# Heavy- and light-chain contacts on the N-terminal surface of an Aeromonas CBS domain-containing protein

## The covered surface

The antibody Fv studied here covered a largely nonpolar stretch of loop near the start of its target, rich in alanine and proline. Acidic residues stood on either side, some on a nearby strand and others on a helix and loop. The target was a CBS domain-containing protein from Aeromonas, and the sequence shown may be only one domain of it. Every effect on binding reported below rests on a computed interface score, not an experiment, and the structures are models too.

Target sequence: MRVAEMMSPAPIAVGVEDPLSQLSELLQSVTFHHFPVLAGGELVGVIKDTDIYRAMVLQGDTGAPLIASQIMTSHPITVGARMSVQSAANLMLSEGVSCLPVLDNAELIGIVTWKDMLKACVESDCFQG

Starting binder, heavy and light chains: VH: QVQLQESGPGLVAPSQSLSITCTVSGFSLSYNIVNWVRQPPGKGLEWLGMIKPNGSTNYNSALKSRLSISKDNSKSQVFLKMNSLHTDDTARYYCARELHFVLFYWGQGTTVTVSS VL: DIVLTQSPASLSASVGETVTITCRASGNIHLLLAWYQQKQGKSPQLLVYYGSKLADGVPSRFSGSGSGTQYSLKINSLQPDDFGSYYCQHLSYPTTFGGGTKLEIK

Here is the predicted structure of the unmutated complex.
Amino acid sequence: MRVAEMMSPAPIAVGVEDPLSQLSELLQSVTFHHFPVLAGGELVGVIKDTDIYRAMVLQGDTGAPLIASQIMTSHPITVGARMSVQSAANLMLSEGVSCLPVLDNAELIGIVTWKDMLKACVESDCFQG
Amino acid sequence: QVQLQESGPGLVAPSQSLSITCTVSGFSLSYNIVNWVRQPPGKGLEWLGMIKPNGSTNYNSALKSRLSISKDNSKSQVFLKMNSLHTDDTARYYCARELHFVLFYWGQGTTVTVSS
Amino acid sequence: DIVLTQSPASLSASVGETVTITCRASGNIHLLLAWYQQKQGKSPQLLVYYGSKLADGVPSRFSGSGSGTQYSLKINSLQPDDFGSYYCQHLSYPTTFGGGTKLEIK
Repeated sequence: MRVAEMMSPAPIAVGVEDPLSQLSELLQSVTFHHFPVLAGGELVGVIKDTDIYRAMVLQGDTGAPLIASQIMTSHPITVGARMSVQSAANLMLSEGVSCLPVLDNAELIGIVTWKDMLKACVESDCFQG
Repeated sequence: QVQLQESGPGLVAPSQSLSITCTVSGFSLSYNIVNWVRQPPGKGLEWLGMIKPNGSTNYNSALKSRLSISKDNSKSQVFLKMNSLHTDDTARYYCARELHFVLFYWGQGTTVTVSS
Repeated sequence: DIVLTQSPASLSASVGETVTITCRASGNIHLLLAWYQQKQGKSPQLLVYYGSKLADGVPSRFSGSGSGTQYSLKINSLQPDDFGSYYCQHLSYPTTFGGGTKLEIK
């Protein structure tokens, strides 16, 4: 199975200047736990739901609202559409990441998560053999 | 360059089936979502349905019993089939590439007239 | 399914005027809304998505705003090329369009 067959295609993505308030509102509308961050169409980061919650708790009286570029994990680890699901799962484990943005010719086409990996394992009966 | 082009029968009699082909270029159907939207003459846009990279579909609730969307990834073609046509199905039919739930790229549309 | 109610259904305005078109959702849509422009005889074209983001190549005199159930498209300093129909769309599955607003020259 290839990553492109498992991924969530066309994920909701945010811009580097998007305010925390917009991110928190989008989070409420969907069950997504990760937001790819784009600058001029280029993937530059990833924001997890926990990053948003932490930013909301830590947002103090610092003079300016937080924006996506200040919250995101920069230089995210990515995979290609044709990578095997097993290789992608191993990459998640070795890098300690919960999601992998999926690129095709530098274009963001999807995102694959820990939950996607677990679902595929369950559907293939991997725990019983 | 992303392009979508619809091709349909033009004129169809009531009770027959409609088949429309969307031919795409500049992106892969193996990785992208395509939507179908129609517009009756002088009226608004009506979403018909979509097909995901894995072949799964979602349809307009009111039309679901008559609609089928399929594709052939190797031919870069998406197909819309609608059964049991009525004159109210007269419309311009569009296919559109979805990015991030948003219909960024639209075909030119093809007009289908359902008339006895 | 979310129902979108656009108002007004039609609007007459002169070149140079500022107009506002509204889209009300039957429930909270959390910024998952887009606006499209359709000139007569043409395919729809994206103007605004996620409530307020301008699509590439759209003039800055177009702006989207709103939250919750209430969203607006504002067009400053109308140009002759702006006359046509405008549609809002809820960005979900199943997706829905508003009934449209026809913007005509006065």

Residues are numbered sequentially along each chain, not by an antibody scheme. In the starting model, the heavy chain lay over the target's N-terminal loop and acidic strand. Heavy Y31 reached target A4, A81, D104 and I109, heavy I33 and P53 both met P9, and heavy R97 formed a salt bridge with E107. The light chain covered the helix and the far end of the loop: light H30, L31 and L32 lay along Q22, E25, Q28 and S29, light Y50 touched I12, and light K53 paired with D18. Each variant below was compared with the running best, the design carrying all changes accepted up to that point.

## CDR-H2 and CDR-H1 over the proline

The first variant changed heavy P to V at position 53, in CDR-H2. The proline rested against target P9, one nonpolar ring beside another. Following P to V at position 53, binding to the target was predicted to be reduced, and the proline was kept. The valine still touched P9 in the model, so the listed contacts do not explain the loss.

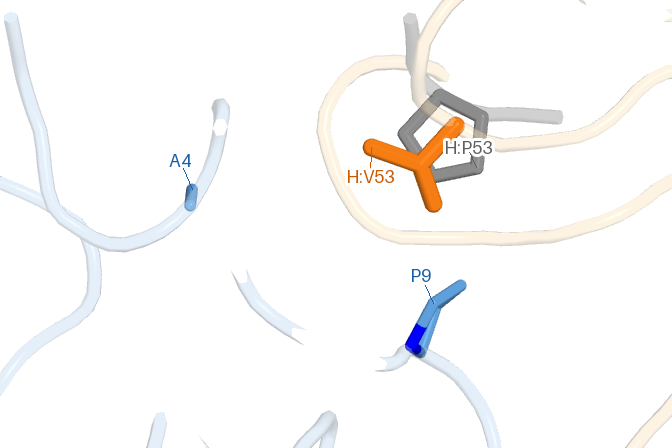
Close-up of heavy P53V near target A4 and P9, with the old side chain in gray, the new one in orange and the target's residues in blue. Each close-up shows one of several predicted models, with close polar atoms joined by dashes; the text goes by what most predictions agree on, which may be fewer bonds.

The next variant changed heavy Y to G at position 31, in CDR-H1. The tyrosine spanned target A4, A81, D104 and I109, one of the broadest contacts in the interface. The interface score for Y to G at position 31 was likely far worse than that of the running best, so the tyrosine stayed. The glycine could not be placed reliably against the target. Glycine has no side chain with which to replace the tyrosine's contacts, which probably accounts for much of the predicted loss.

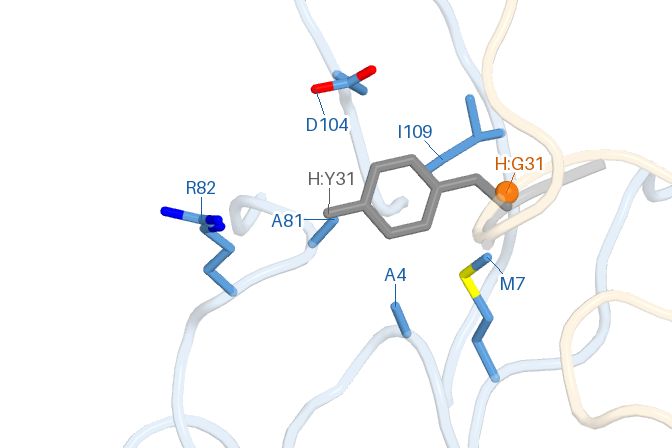
Close-up of heavy Y31G, laid onto the earlier design's pose, with target A4, M7, A81, R82, D104 and I109.

Two heavy-chain changes were then made together: I to R at position 33, in CDR-H1, and F to I at position 101, in CDR-H3. The isoleucine had covered target P9, and the phenylalanine had sat against I12 and F32. The variant with I to R at position 33 and F to I at position 101, scored against the target, showed a large predicted loss in affinity and was set aside. Neither new residue had a dependable position in the model. A charged arginine beside nonpolar P9 is a plausible cause, but the pair was not separated, so the share of each change is unknown.

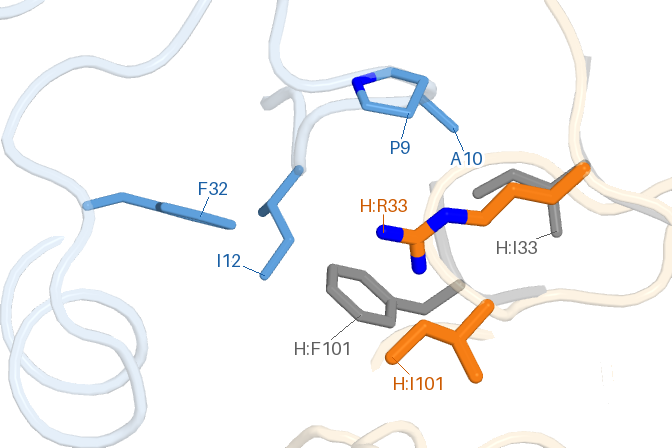
Close-up of heavy I33R and F101I, laid onto the earlier design's pose, with target P9, A10, I12 and F32.

## The tip of CDR-H3

Attention moved to heavy position 99, where L was changed to K. The leucine made only marginal contact with target A10 and E107. Following L to K at position 99, binding to the target was predicted to be enhanced, and the lysine was carried forward. No lasting contact was modelled for it at this stage. Its positive charge close to the acidic E107 may nonetheless have been favorable.

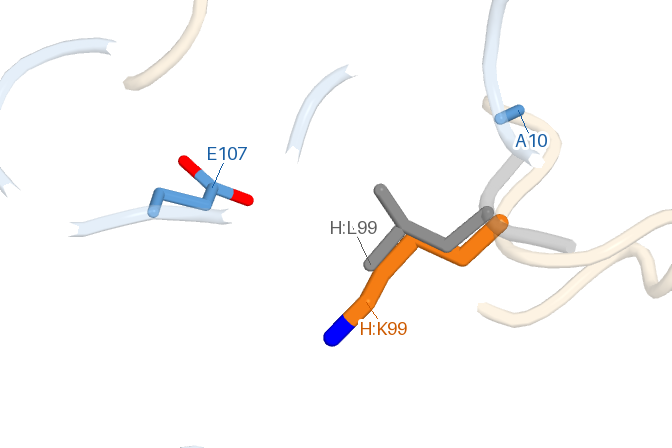
Close-up of heavy L99K with target A10 and E107.

With lysine in place at 99, heavy H was changed to G at position 100. The histidine side chain had formed a hydrogen bond to the backbone of target P11. The interface score for H to G at position 100 was likely far better than that of the running best, and the glycine was carried forward. The histidine's bond was gone, but the glycine's backbone now hydrogen-bonded to the backbone of target A10, and heavy I33 touched A10 as well as P9. Removing a polar ring from a mostly nonpolar stretch may have helped.

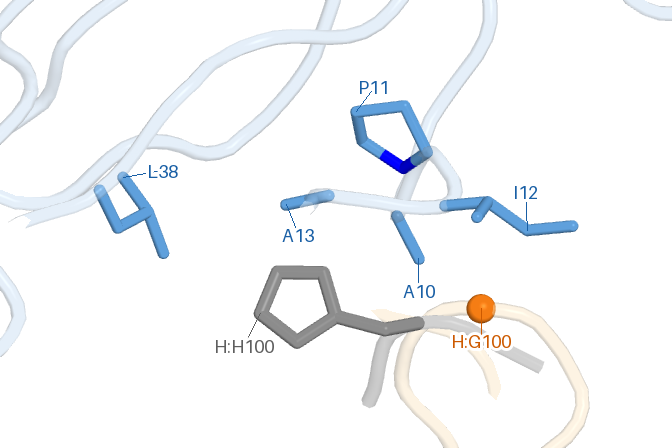
Close-up of heavy H100G with target A10, P11, I12, A13 and L38.

## Both chains around the nonpolar loop

The following variant combined two heavy-chain changes, Y to L at position 31 and F to S at position 101. The tyrosine still covered A4, A81, D104 and I109, and the phenylalanine I12 and F32. The variant with Y to L at position 31 and F to S at position 101, scored against the target, showed a predicted loss in affinity, and neither change was kept. Leucine held on to A81, D104 and I109 but not A4. Serine's backbone hydrogen-bonded to A10 in place of that of G100, while heavy I33 lost its contact with A10. The small, polar serine could not supply the phenylalanine's nonpolar surface, a likely contributor, though the two changes cannot be told apart.

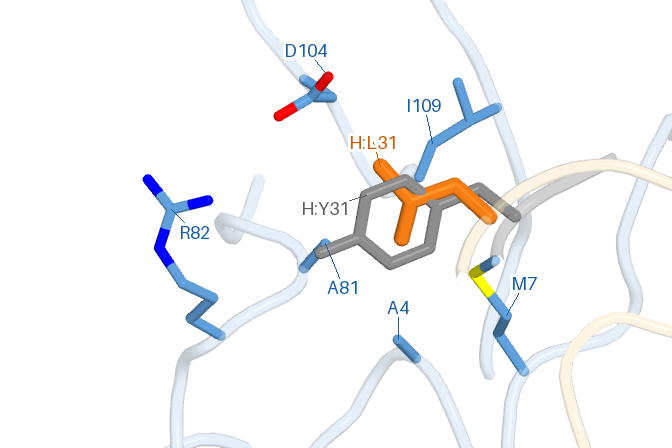
Close-up of heavy Y31L with target A4, M7, A81, R82, D104 and I109.

Two light-chain changes came next: L to M at position 32, in CDR-L1, and K to R at position 53, in CDR-L2. In the running best, the leucine touched target L26 and the lysine formed a salt bridge with D18. Following L to M at position 32 and K to R at position 53, binding to the target was predicted to be essentially unaltered, and the running best was retained. Methionine moved its contact to I12, arginine preserved the salt bridge, and heavy F101 lost its contact with F32. Both replacements kept the general character of the originals, nonpolar at one position and positively charged at the other, which fits the small net effect.

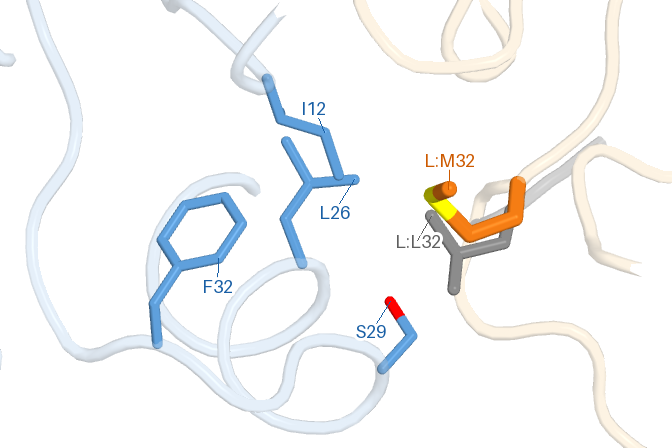
Close-up of light L32M with target I12, L26, S29 and F32.

Heavy position 33 was then revisited, with I changed to H. The isoleucine now lay against both P9 and A10. The interface score for I to H at position 33 was likely far worse than that of the running best, and isoleucine stayed. The histidine had no reliable placement on the target. A polar ring is probably a poor substitute for an aliphatic side chain beside proline and alanine.

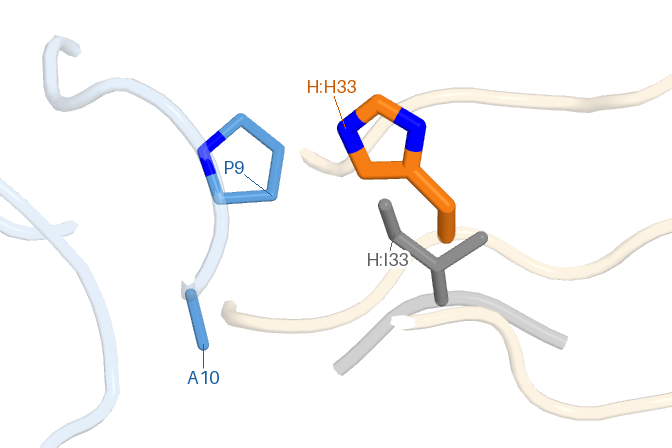
Close-up of heavy I33H with target P9 and A10.

Another pair joined the two chains: heavy R to Q at position 97 and light Y to W at position 50. The arginine held its salt bridge with target E107, and the tyrosine touched I12. The variant with R to Q at position 97 and Y to W at position 50, scored against the target, showed a predicted loss in affinity, and both original residues were retained. The tryptophan gained contacts with V14 and L26, and heavy V102 and F104 now reached I12. However, glutamine made no stable contact, and the salt bridge that heavy K99 had come to form with E107 in the running best also disappeared. The loss of charge pairing at E107 may have outweighed the added nonpolar contact, although the pair was tested only together.

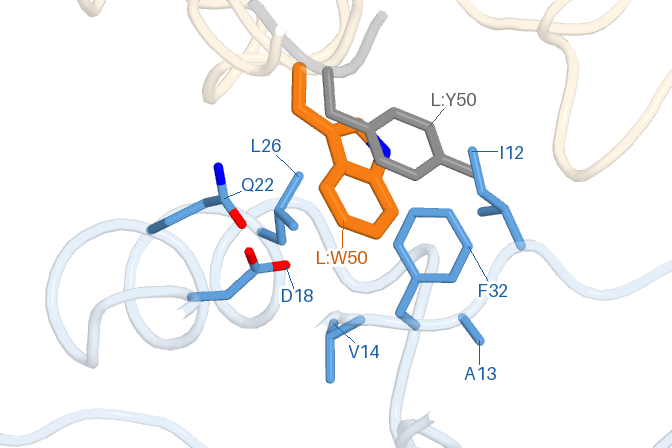
Close-up of light Y50W with target I12, A13, V14, D18, Q22, L26 and F32.

The next variant changed heavy F to Y at position 101, where the phenylalanine touched I12 and F32. Following F to Y at position 101, binding to the target was predicted to be about the same, and phenylalanine remained. Tyrosine kept the contact with I12 but not the one with F32, while light L32 reached S29. Retaining an aromatic ring probably preserved most of what this position offered.

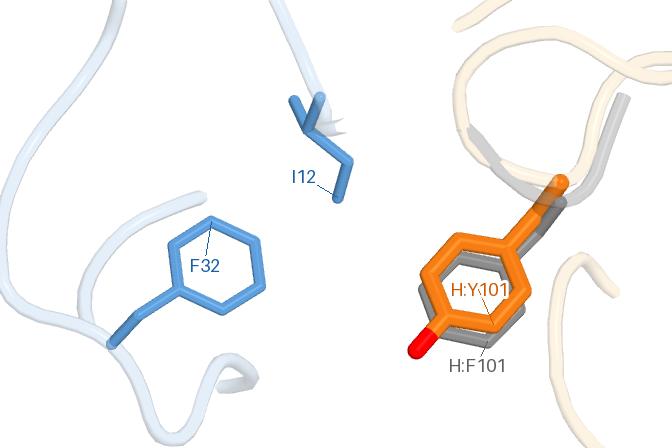
Close-up of heavy F101Y with target I12 and F32.

## CDR-H3 and CDR-H1 between loop and acidic strand

Two changes in CDR-H3 were made together: heavy E to T at position 98 and G to Y at position 100. The glutamate only grazed target A10, and the glycine contributed its backbone hydrogen bond to the same residue. The interface score for E to T at position 98 with G to Y at position 100 was likely better than that of the running best, and both changes were carried forward. Threonine now lay against A10, and tyrosine covered A13 and L38. The backbone bond to A10 passed to heavy F101, and the light Y50 side chain hydrogen-bonded to the backbone of A13, while heavy I33 lost contact with A10. The tyrosine's large aromatic surface may have suited this nonpolar area, but the gain belongs to the pair.

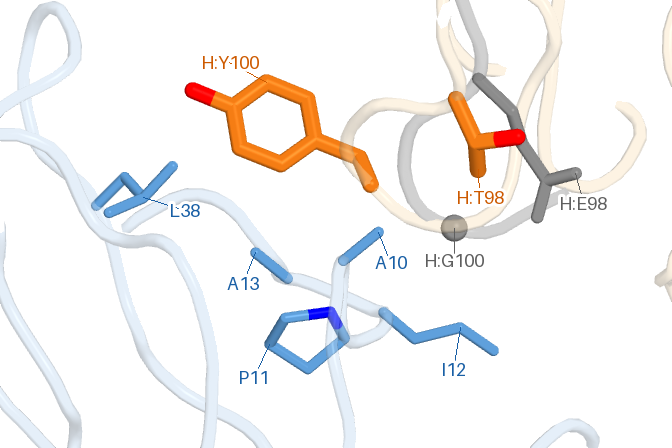
Close-up of heavy G100Y and E98T with target A10, P11, I12, A13 and L38.

Heavy position 31 was tested again, with Y changed to V. The tyrosine's contacts with A4, A81, D104 and I109 were unchanged in the new running best. The variant with Y to V at position 31, scored against the target, showed essentially no predicted change in affinity, and tyrosine was kept. Valine touched only D104 and I109. Its nonpolar side chain may have been enough to hold this part of the surface, despite the narrower contact.

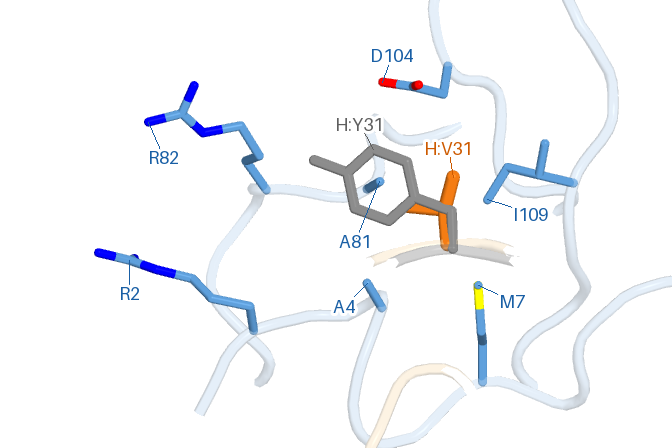
Close-up of heavy Y31V with target R2, A4, M7, A81, R82, D104 and I109.

A single change, heavy R to N at position 97, then addressed the salt bridge with E107 alone. Following R to N at position 97, binding to the target was predicted to be reduced, and arginine stayed. Asparagine made no steady contact with the target. It carries no charge, so it could not replace the salt bridge, the likeliest reason for the loss.

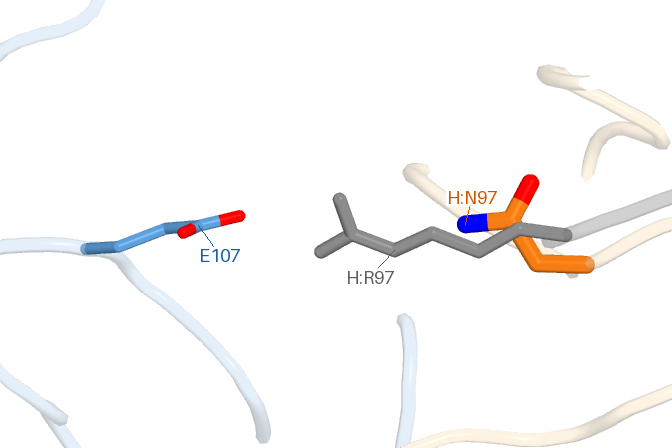
Close-up of heavy R97N with target E107.

The last variant paired heavy Y to P at position 31 with light L to Y at position 31. The heavy tyrosine made its usual four contacts, and the light leucine lay against target Q22 and E25. The interface score for the two changes together was likely far worse than that of the running best, and neither was adopted. Neither new residue could be positioned with confidence, so the model offers no contacts to explain the result, and the two changes cannot be judged separately.

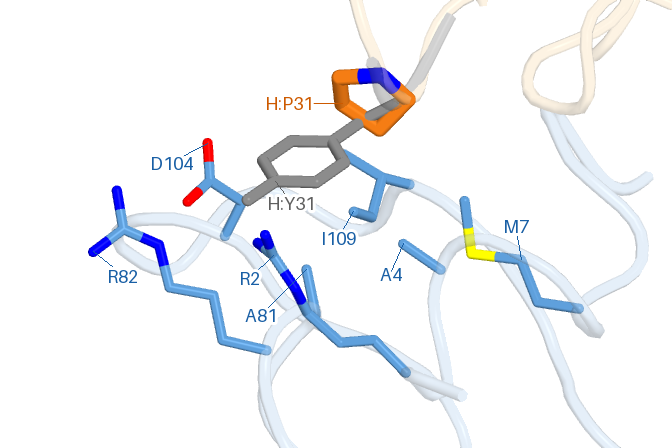
Close-up of heavy Y31P, laid onto the earlier design's pose, with target R2, A4, M7, A81, R82, D104 and I109.

## The complete interface

The overall best was the design carrying heavy T98, K99 and Y100, with every other position as in the start. Its predicted binding was far better than that of the starting design, and its modelled interface was confident.

Final binder, heavy and light chains: VH: QVQLQESGPGLVAPSQSLSITCTVSGFSLSYNIVNWVRQPPGKGLEWLGMIKPNGSTNYNSALKSRLSISKDNSKSQVFLKMNSLHTDDTARYYCARTKYFVLFYWGQGTTVTVSS VL: DIVLTQSPASLSASVGETVTITCRASGNIHLLLAWYQQKQGKSPQLLVYYGSKLADGVPSRFSGSGSGTQYSLKINSLQPDDFGSYYCQHLSYPTTFGGGTKLEIK

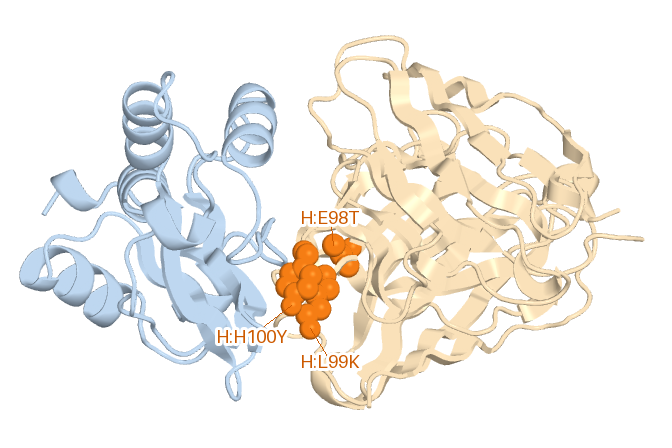
The whole final complex, with the target in pale blue, the binder in pale orange and the side chains that differ from the start as orange spheres.

## What this target wants from a binder

The predictions favored a nonpolar center with charge pairing at its edges. At heavy 33, they favored isoleucine against P9; histidine scored far worse, as did arginine when tested with a second change. Heavy 53 favored proline over valine, for reasons the contacts do not show. Heavy 31 appeared to need a side chain, with tyrosine and valine about equal and glycine to be avoided; the leucine and proline results were clouded by accompanying changes.

Facing E107, the predictions favored arginine at heavy 97 over uncharged asparagine, and lysine over leucine at heavy 99. Heavy 100 favored glycine over histidine, and then tyrosine together with threonine at 98, a joint gain that cannot be divided. An aromatic residue served well at heavy 101, where phenylalanine and tyrosine scored alike; isoleucine and serine appeared only in weaker paired variants.

On the light chain, a positive charge at position 53 suited D18, and a nonpolar residue at position 32 seemed adequate, since the joint lysine-to-arginine and leucine-to-methionine variant changed little. Light Y50 and L31 were best left in place on present evidence, though their replacements were never tested alone.